Client: The target is a GNAT family N-acetyltransferase from Bacillota: MRENLDFSKLSSKFLIRRLDRRDLPAILALQERHPLYYRFCPPTPCREKILEDMAALPPGKTSKDKHYLGFFDGEDLVAILDVITAYPKEDTVFWGFFMVAKERSGKGVGSGLVREALQELKAQGYSSVRLGTMKGNPQSKAFWAKCGFMEMGIEARNDQGVMLVLSKEL

The starting minibinder is: MRFLSEDDIERLLRRLERQLKAMRSGRFSNYLGFFFADRGFSDADVDELRELYRRIRSSGSAADIAEFIRRLRRLLEAAAQ

Modelled complex:
């Protein structure tokens, strides 16, 4: 169950598949339309960083636990969601990155994607979803609060600064 | 019951050792931060582990990797008690 996430069910509206090196132009194009995000989370998008992010694994996880997913409407990349299963604990899913195409912003696409993914992760037996957001980014905080995520009262220090740990109970 | 059994700790540490030997990605520092925060380690222990990680990343020293794993094992085992 937890090792074999059926990510195809995370959306009823969009086709979902793992992204790979061939998707770099589309991923880069999507990320480059979000300069404000990268003001809070440098560096600015580049191919090397995207490849690093696609391959990056948390402590003790393997590639089987990671799904760097694209959500598609036909050939259009609508959103990216980086999913780590059973991290930091067995009943938890960690979201390492989420971004909606700029062209799809403002119509509830992002919150709708999150809501449906959370419902499906619950159906697949997970108890919570966790993520981090840079302390001081008000847009990200407002978005995740709207999606029902709450601050855990925990801060994670890293090379880029301080991130707030947010959680949604499923 | 706690999140990690003794067998789970050993599996995690074995995999982590391999990751540290192969690691070049800066995003791993973020994942370490989230992992430490979830475990509730003291600021002093986190600072010490992060310093070892910085040395591992710059030099890949087997001694630093072994020390990182040893210290992390001790913290994880203490939390299991």
């Amino acid at each position: 169950m937890r090792e074999n996430l059926d990510f195809s069910k995370l959306s009823s509206k969009f086709l979902i598949r793992r992204l790979d090196r061939r998707d770099l132009p589309a991923i880069l194009a999507l990320q480059e339309r979000h300069p404000l995000y990268y003001r809070f989370c440098p560096p600015t998008p580049c191919r090397e960083k995207i490849l690093e992010d696609m391959a990056a694994l948390p402590p003790g996880k393997t590639s089987k636990d990671k799904h760097y997913l694209g959500f598609f409407d036909g050939e259009d990349l609508v959103a990216i969601l980086d999913v780590i299963t059973a991290y930091p604990k067995e009943d938890t899913v960690f979201w390492g990155f989420f971004m909606v195409a700029k062209e799809r912003s403002g119509k509830g696409v992002g919150s709708g994607l999150v809501r449906e993914a959370l419902q499906e992760l619950k159906a697949q037996g997970y108890s919570s979803v966790r993520l981090g957001t840079m302390k001081g980014n008000p847009q990200s905080k407002a978005f995740w609060a709207k999606c029902g995520f709450m601050e855990m009262g925990i801060e994670a220090r890293n090379d880029q600064g301080v991130m707030l740990v947010l959680s949604k109970e499923l | 019951m706690r999140f990690l059994s003794e067998d789970d700790i050993e599996r995690l540490l074995r995999r982590l050792e391999r990751q540290l030997k192969a690691m070049r990605s800066g995003r791993f520092s973020n994942y370490l931060g989230f992992f430490f925060a979830d475990r509730g380690f003291s600021d002093a222990d986190v600072d010490e582990l992060r310093e070892l990680y910085r040395r591992i990343r710059s030099s890949g020293s087997a001694a630093d990797i072994a020390e990182f794993i040893r210290r992390l094992r001790r913290l994880l085992e203490a939390a299991a008690q």

Consultant: Every structure and binding outcome discussed here is computed rather than measured.

Client: The first round is G33A, in the binder's second helix, where the glycine grazes the target's A156 and R157. Is complex formation favoured or disfavoured?

Consultant: Favoured, in the prediction, so this becomes the incumbent, the design to beat. A33 keeps those light contacts and also brushes the target's M163. With so little added contact, the benefit may come from alanine steadying the helix better than glycine.

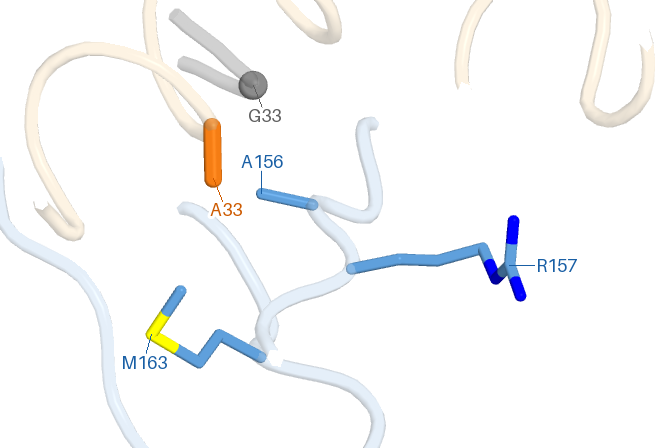
G33A beside the target's A156, R157 and M163, with the old side chain gray, the new one orange and target residues blue. Dashes in these pictures mark polar contacts in a single prediction; a bond that most other predictions lack is treated as absent in the text.

Client: Next come F34W and R50M. F34, in helix 2, rests against the target's F94, G132, A156, M163 and V165, while R50, in helix 3, forms a salt bridge with its D159. Would you expect these to loosen the hold?

Consultant: Yes, the modelled hold loosens, and the incumbent stays. W34 loses the target's A156 and V165, and M50 gives up the salt bridge for contact with its N158. A poorly fitting larger ring or the missing charge pair could each be responsible.

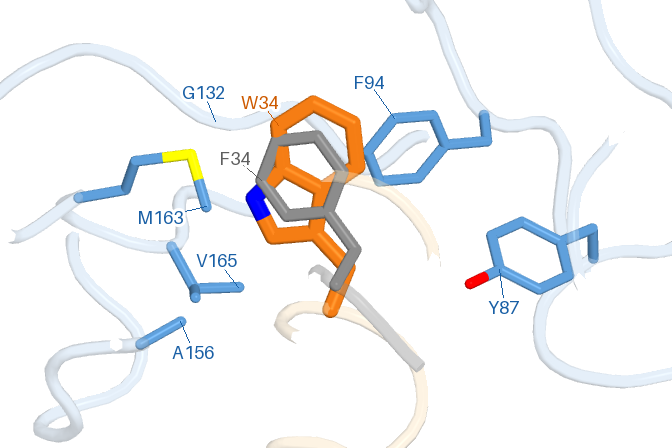
F34W among the target's Y87, F94, G132, A156, M163 and V165.

Client: In helix 1, Q19 hydrogen-bonds to the target's backbone at P58 and G60 and leans on its P59. Is Q19T a gain, a loss or neutral for binding?

Consultant: Neutral, as computed, and it is not kept. The shorter threonine makes no lasting target contact. Those hydrogen bonds seem dispensable, or else new contacts compensate, such as the binder's L12 meeting the target's P59.

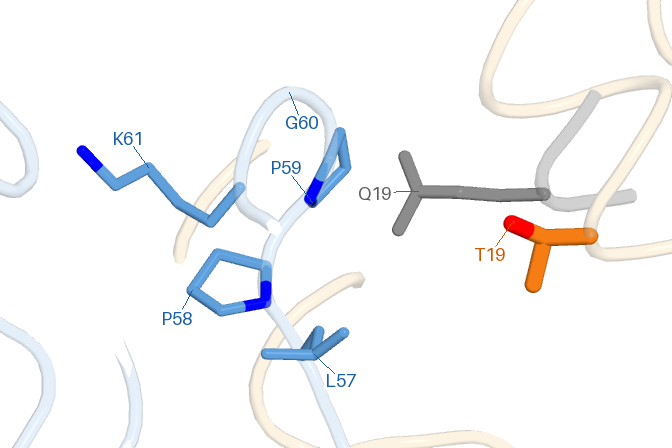
Q19T next to the target's L57, P58, P59, G60 and K61.

Client: R2, in the binder's opening loop, has a salt bridge to the target's E90. If we make R2N, do we lose affinity?

Consultant: No, predicted affinity is about the same, and the incumbent stands. N2 only skims the target's K89. A salt bridge from a flexible chain end, open to water, is probably worth little.

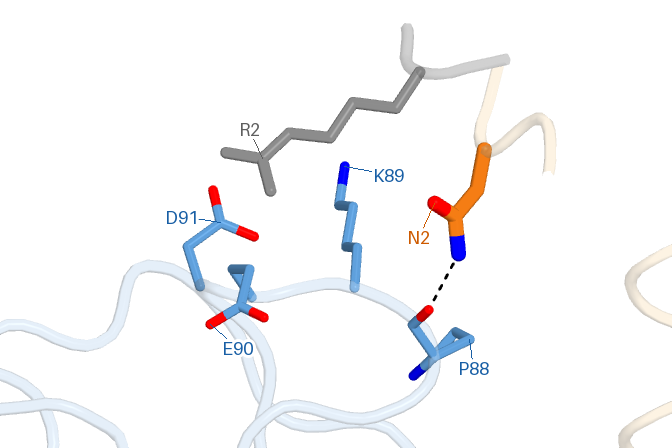
R2N near the target's P88, K89, E90 and D91.

Client: Now Y31F with F36Y, both in helix 2. Y31 nestles among the target's A56, L57, P58, I84, F94 and G96, hydrogen-bonds to its D82, and has a backbone hydrogen bond to its Y87. F36 has no regular target contact. Does the pair favour the complex?

Consultant: It does in the model, and both replacements enter the incumbent. F31 keeps the nonpolar neighbours but loses G96 and the hydrogen bonds. Y36 still stays clear of the target, while the binder's M23 reaches the target's L57. This largely greasy pocket may prefer a ring with no hydroxyl to bury, though the credit cannot be divided between the replacements.

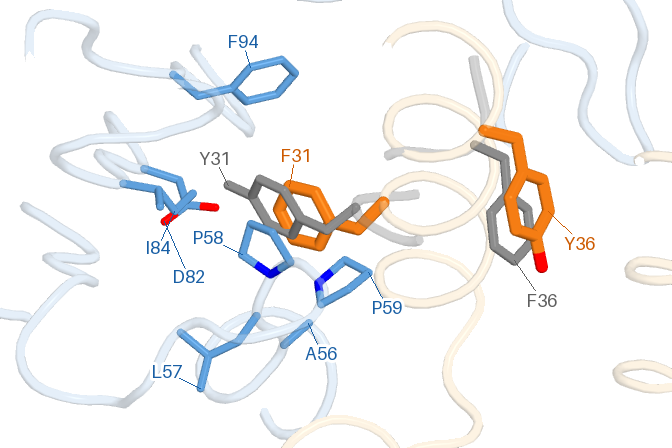
Y31F and F36Y, with the target's A56, L57, P58, P59, D82, I84 and F94.

Client: F31 now sits against the target's A56, L57, P58, I84 and F94. Would F31N loosen the hold?

Consultant: Yes, the predicted hold is far looser, so F31 stays. The binder can no longer be placed reliably, leaving no new contacts to read. A small polar amide presumably cannot fill that hydrophobic pocket. As the sole change, it marks this position as a likely anchor.

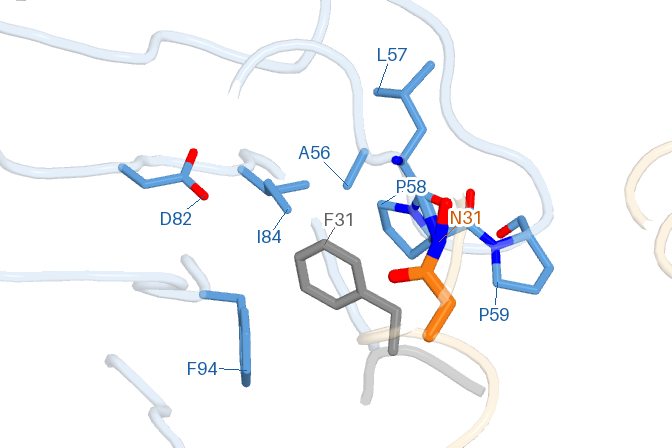
F31N amid the target's A56, L57, P58, P59, D82, I84 and F94.

Client: A37, in helix 2, lies against the target's A156, and V46, in helix 3, lightly touches its R157. How would you label A37F with V46T: gain, loss or neutral?

Consultant: A large predicted loss, and both are dropped. No trustworthy binding arrangement emerges. Phenylalanine may be too big where alanine already meets the target's strand, but threonine could also unsettle helix 3.

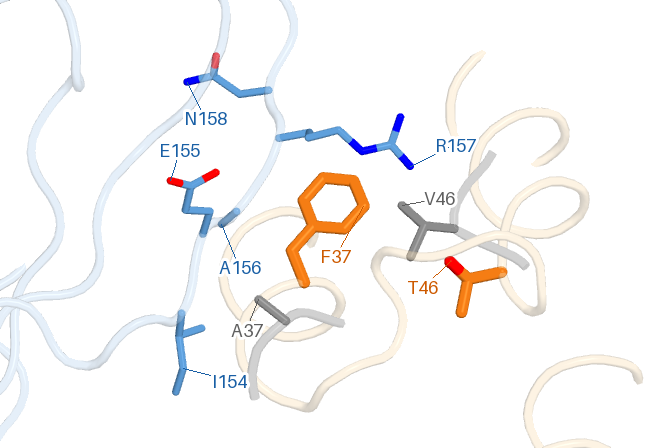
A37F and V46T, laid onto the earlier design's pose, by the target's I154, E155, A156, R157 and N158.

Client: A33 brushes the target's A156, R157 and M163, and F34 occupies the patch around its F94 and V165. Do we lose affinity with A33Q plus F34W?

Consultant: Yes, computed affinity falls steeply, and the incumbent is unchanged. Q33 presses against the target's R157 and M163, while W34 again lets go of its A156 and V165. Enlarging adjacent residues may crowd the helix against these strands. Tryptophan has now featured in two losses, though never alone.

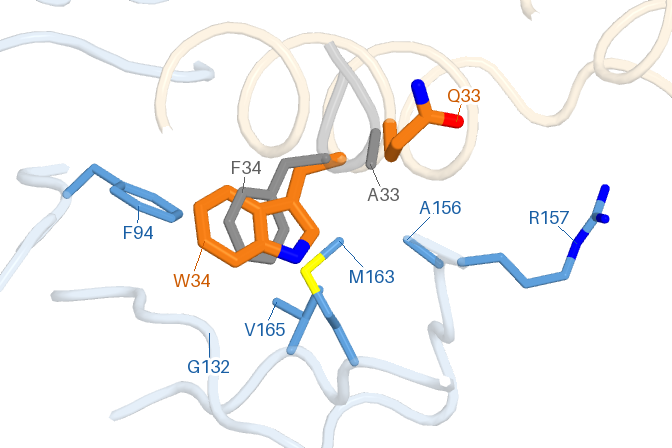
F34W and A33Q against the target's F94, G132, A156, R157, M163 and V165.

Client: L16 in helix 1 and F35 in helix 2 both rest on the target's P59. Is complex formation favoured by L16Y with F35A?

Consultant: It is strongly disfavoured in the prediction, and neither is adopted. The binder's position becomes uncertain. Aromatic rings stack well on proline, so alanine may remove useful cover from P59, although the bulkier tyrosine could also disturb the fit.

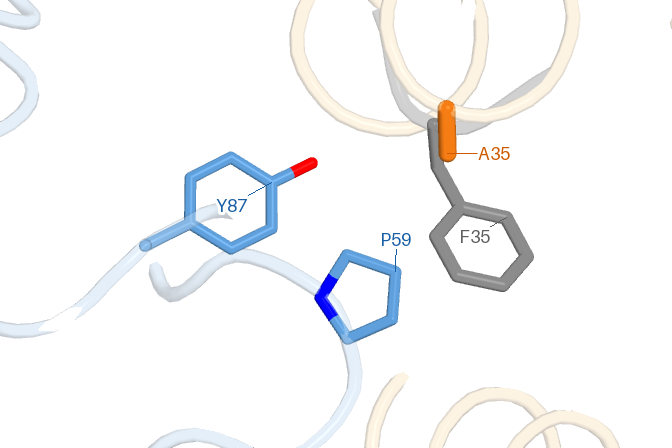
F35A beside the target's P59 and Y87.

Client: Would you expect L16I alone, at that same contact with the target's P59, to loosen the hold?

Consultant: Yes, the modelled hold loosens, so leucine stays. I16 still meets P59, and the binder's F28 and L32 join it, but the binder's R15 loses the target's T62 and M23 loses its L57. The contacts give no clear explanation. Isoleucine branches close to the backbone, which may suit this helix less well.

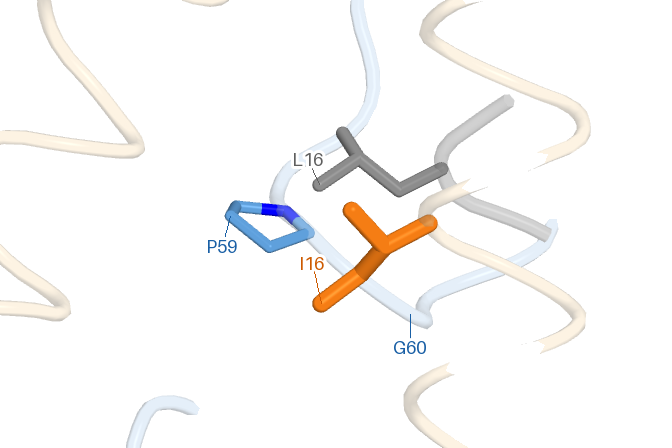
L16I next to the target's P59 and G60.

Client: S25, in the loop before helix 2, touches the target's E52, and F34 still covers its F94, G132, A156, M163 and V165. Is S25G with F34L a gain, a loss or neutral?

Consultant: A predicted loss, and the pair is set aside. G25 only grazes E52, and L34 no longer reaches G132 or V165. Leucine probably underfills a patch that a flat ring spans, though this round does not separate its effect from glycine's.

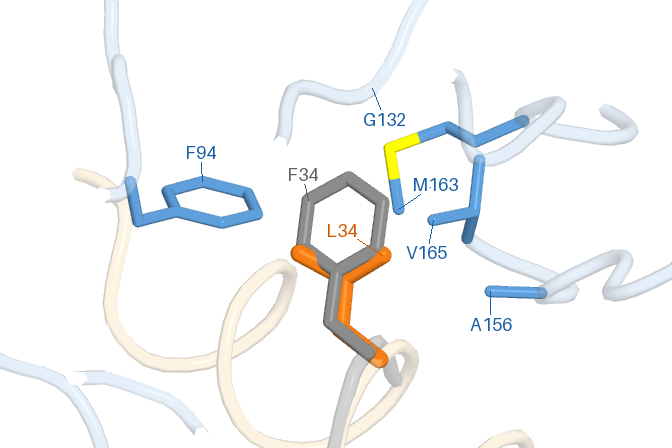
F34L among the target's F94, G132, A156, M163 and V165.

Client: F31 fills the pocket by the target's I84 and F94, and its helix neighbour L32 just brushes the target's P59. If we make F31I and L32E, do we lose affinity?

Consultant: Yes, predicted affinity drops sharply, and the incumbent remains. The model finds no dependable placement. Isoleucine is hydrophobic but lacks the ring's reach and flat face, and glutamate brings a charge near a nonpolar contact. Either could do harm.

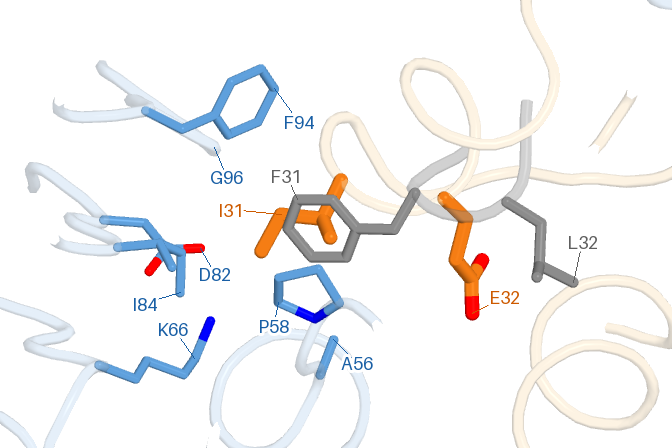
F31I and L32E, with the target's A56, P58, K66, D82, I84, F94 and G96.

Client: What about F31H in that pocket, with V46A at the light contact with the target's R157? Favoured or disfavoured?

Consultant: Heavily disfavoured, as computed, so neither is kept. H31 retains the target's A56, L57, P58 and F94 but misses I84, and A46 has no lasting contact. The binder's Q19, M23 and S25 also lose contacts. Histidine's ring is likely too small and polar here, though V46A may share the blame.

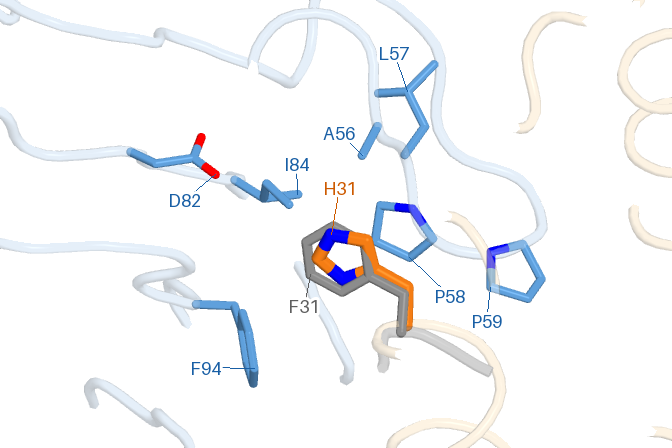
F31H amid the target's A56, L57, P58, P59, D82, I84 and F94.

Client: Q19 hydrogen-bonds to the target's backbone at L57, P58 and G60 and touches its P59. F28, in helix 2, skims its A56 and L57. Would Q19I with F28W loosen the hold?

Consultant: Yes, greatly, in the prediction, and both are rejected. I19 falls out of contact. W28 settles against the target's A55, A56 and L57, while the binder's R15 loses the target's G60 and T62. Since Q19T shed the hydrogen bonds at no evident cost, I suspect the bulky tryptophan displaces helix 1, but isoleucine is not ruled out.

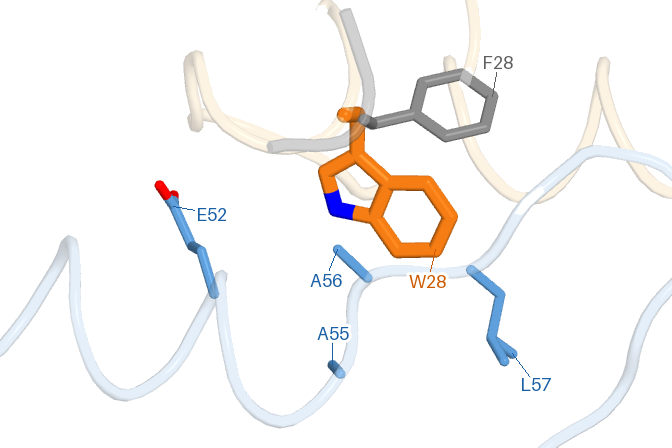
F28W near the target's E52, A55, A56 and L57.

Client: G26, early in helix 2, makes no regular target contact, and F34 lies on the target's F94, G132, A156, M163 and V165. How do you label G26D with F34Y?

Consultant: A predicted gain, and both join the incumbent. Y34 keeps all of phenylalanine's contacts, unlike tryptophan or leucine, and its hydroxyl shows no new hydrogen bond. D26 sits lightly by the target's P42, P43 and K49. Aspartate may complement that lysine or stabilise the start of the helix, but neither replacement is tested alone.

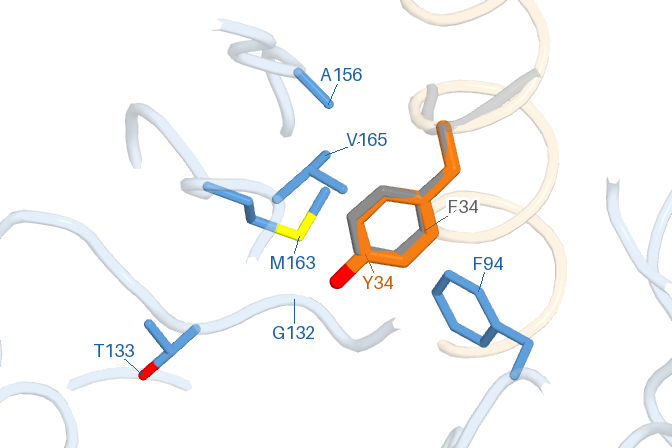
F34Y among the target's F94, G132, T133, A156, M163 and V165.

Client: F31 contacts the target's A56, L57, P58, I84 and F94, and F35 covers its P59. Do we lose affinity with F31L and F35L?

Consultant: Yes, a great deal of predicted affinity goes, so both phenylalanines stay. No convincing bound arrangement appears. Leucine preserves greasiness, which suggests that ring size and shape matter at one or both positions.

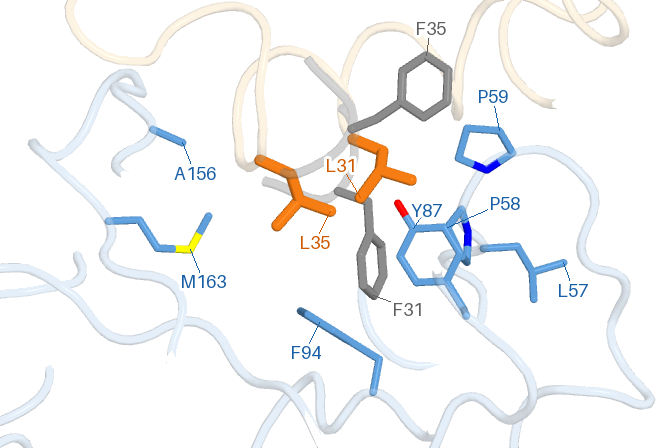
F31L and F35L, with the target's L57, P58, P59, Y87, F94, A156 and M163.

Client: S25 touches the target's E52, and F28 skims its A56 and L57. Is the complex favoured or disfavoured by S25G with F28V?

Consultant: Favoured, in the model, and both are carried forward. G25 only grazes E52, and V28 only A56. Helix 1 shifts its contacts: L12 gains the target's G60, R15 regains its T62 and Q19 leans on its L57, while L16 leaves P59 and Q19 loses its hydrogen bonds to P58 and G60. Less bulk at 28 or a more flexible loop may let the helix settle. S25G appears in both a loss and a gain, which casts more suspicion on its earlier partner, F34L.

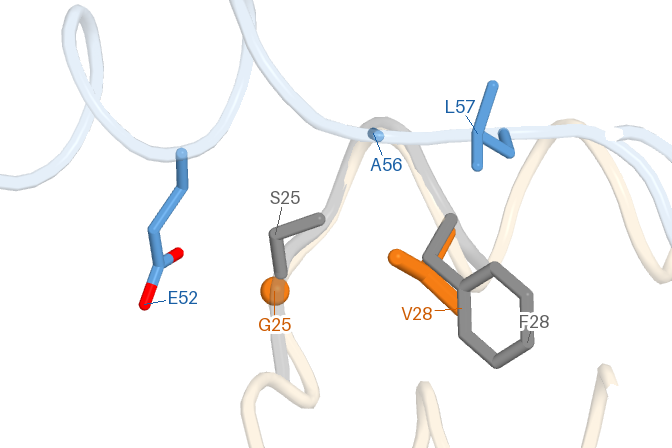
S25G and F28V beside the target's E52, A56 and L57.

Client: Which design is best overall?

Consultant: This last incumbent, which carries S25G, G26D, F28V, Y31F, G33A, F34Y and F36Y. It is predicted to bind far better than the start, with a confidently modelled interface. Its sequence is: MRFLSEDDIERLLRRLERQLKAMRGDRVSNFLAYFYADRGFSDADVDELRELYRRIRSSGSAADIAEFIRRLRRLLEAAAQ

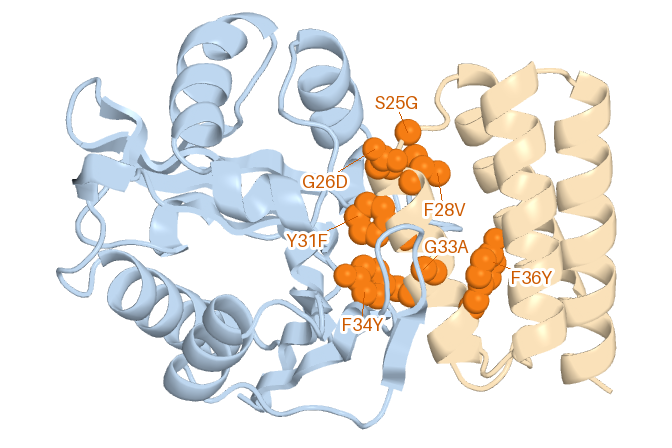
The whole final complex, with the target pale blue, the binder pale orange and side chains that differ from the start as orange spheres.

Client: So what does this target want from a binder?

Consultant: The predictions favour a row of aromatic rings on helix 2. Position 31 does best with phenylalanine against the target's A56, L57, P58, I84 and F94. Position 34 suits tyrosine or phenylalanine, spanning its F94, G132, A156, M163 and V165. Phenylalanine at 35 covers its P59, although that ring is only ever replaced alongside another residue.

Around these, the favoured design has small side chains at 28, 33 and 37, and leucine at 16. It also retains salt bridges from the binder's R27, D38, D47 and R50 to the target's D53, R130, R157 and D159 respectively, none of them tested alone. The polar contacts of the binder's R2 and Q19 seem to matter little.

The predictions argue against smaller or more polar residues at 31, tryptophan or leucine at 34, isoleucine at 16, and extra bulk at 28, 33 or 37. Of those warnings, only F31N and L16I rest on single replacements, so the others are less certain.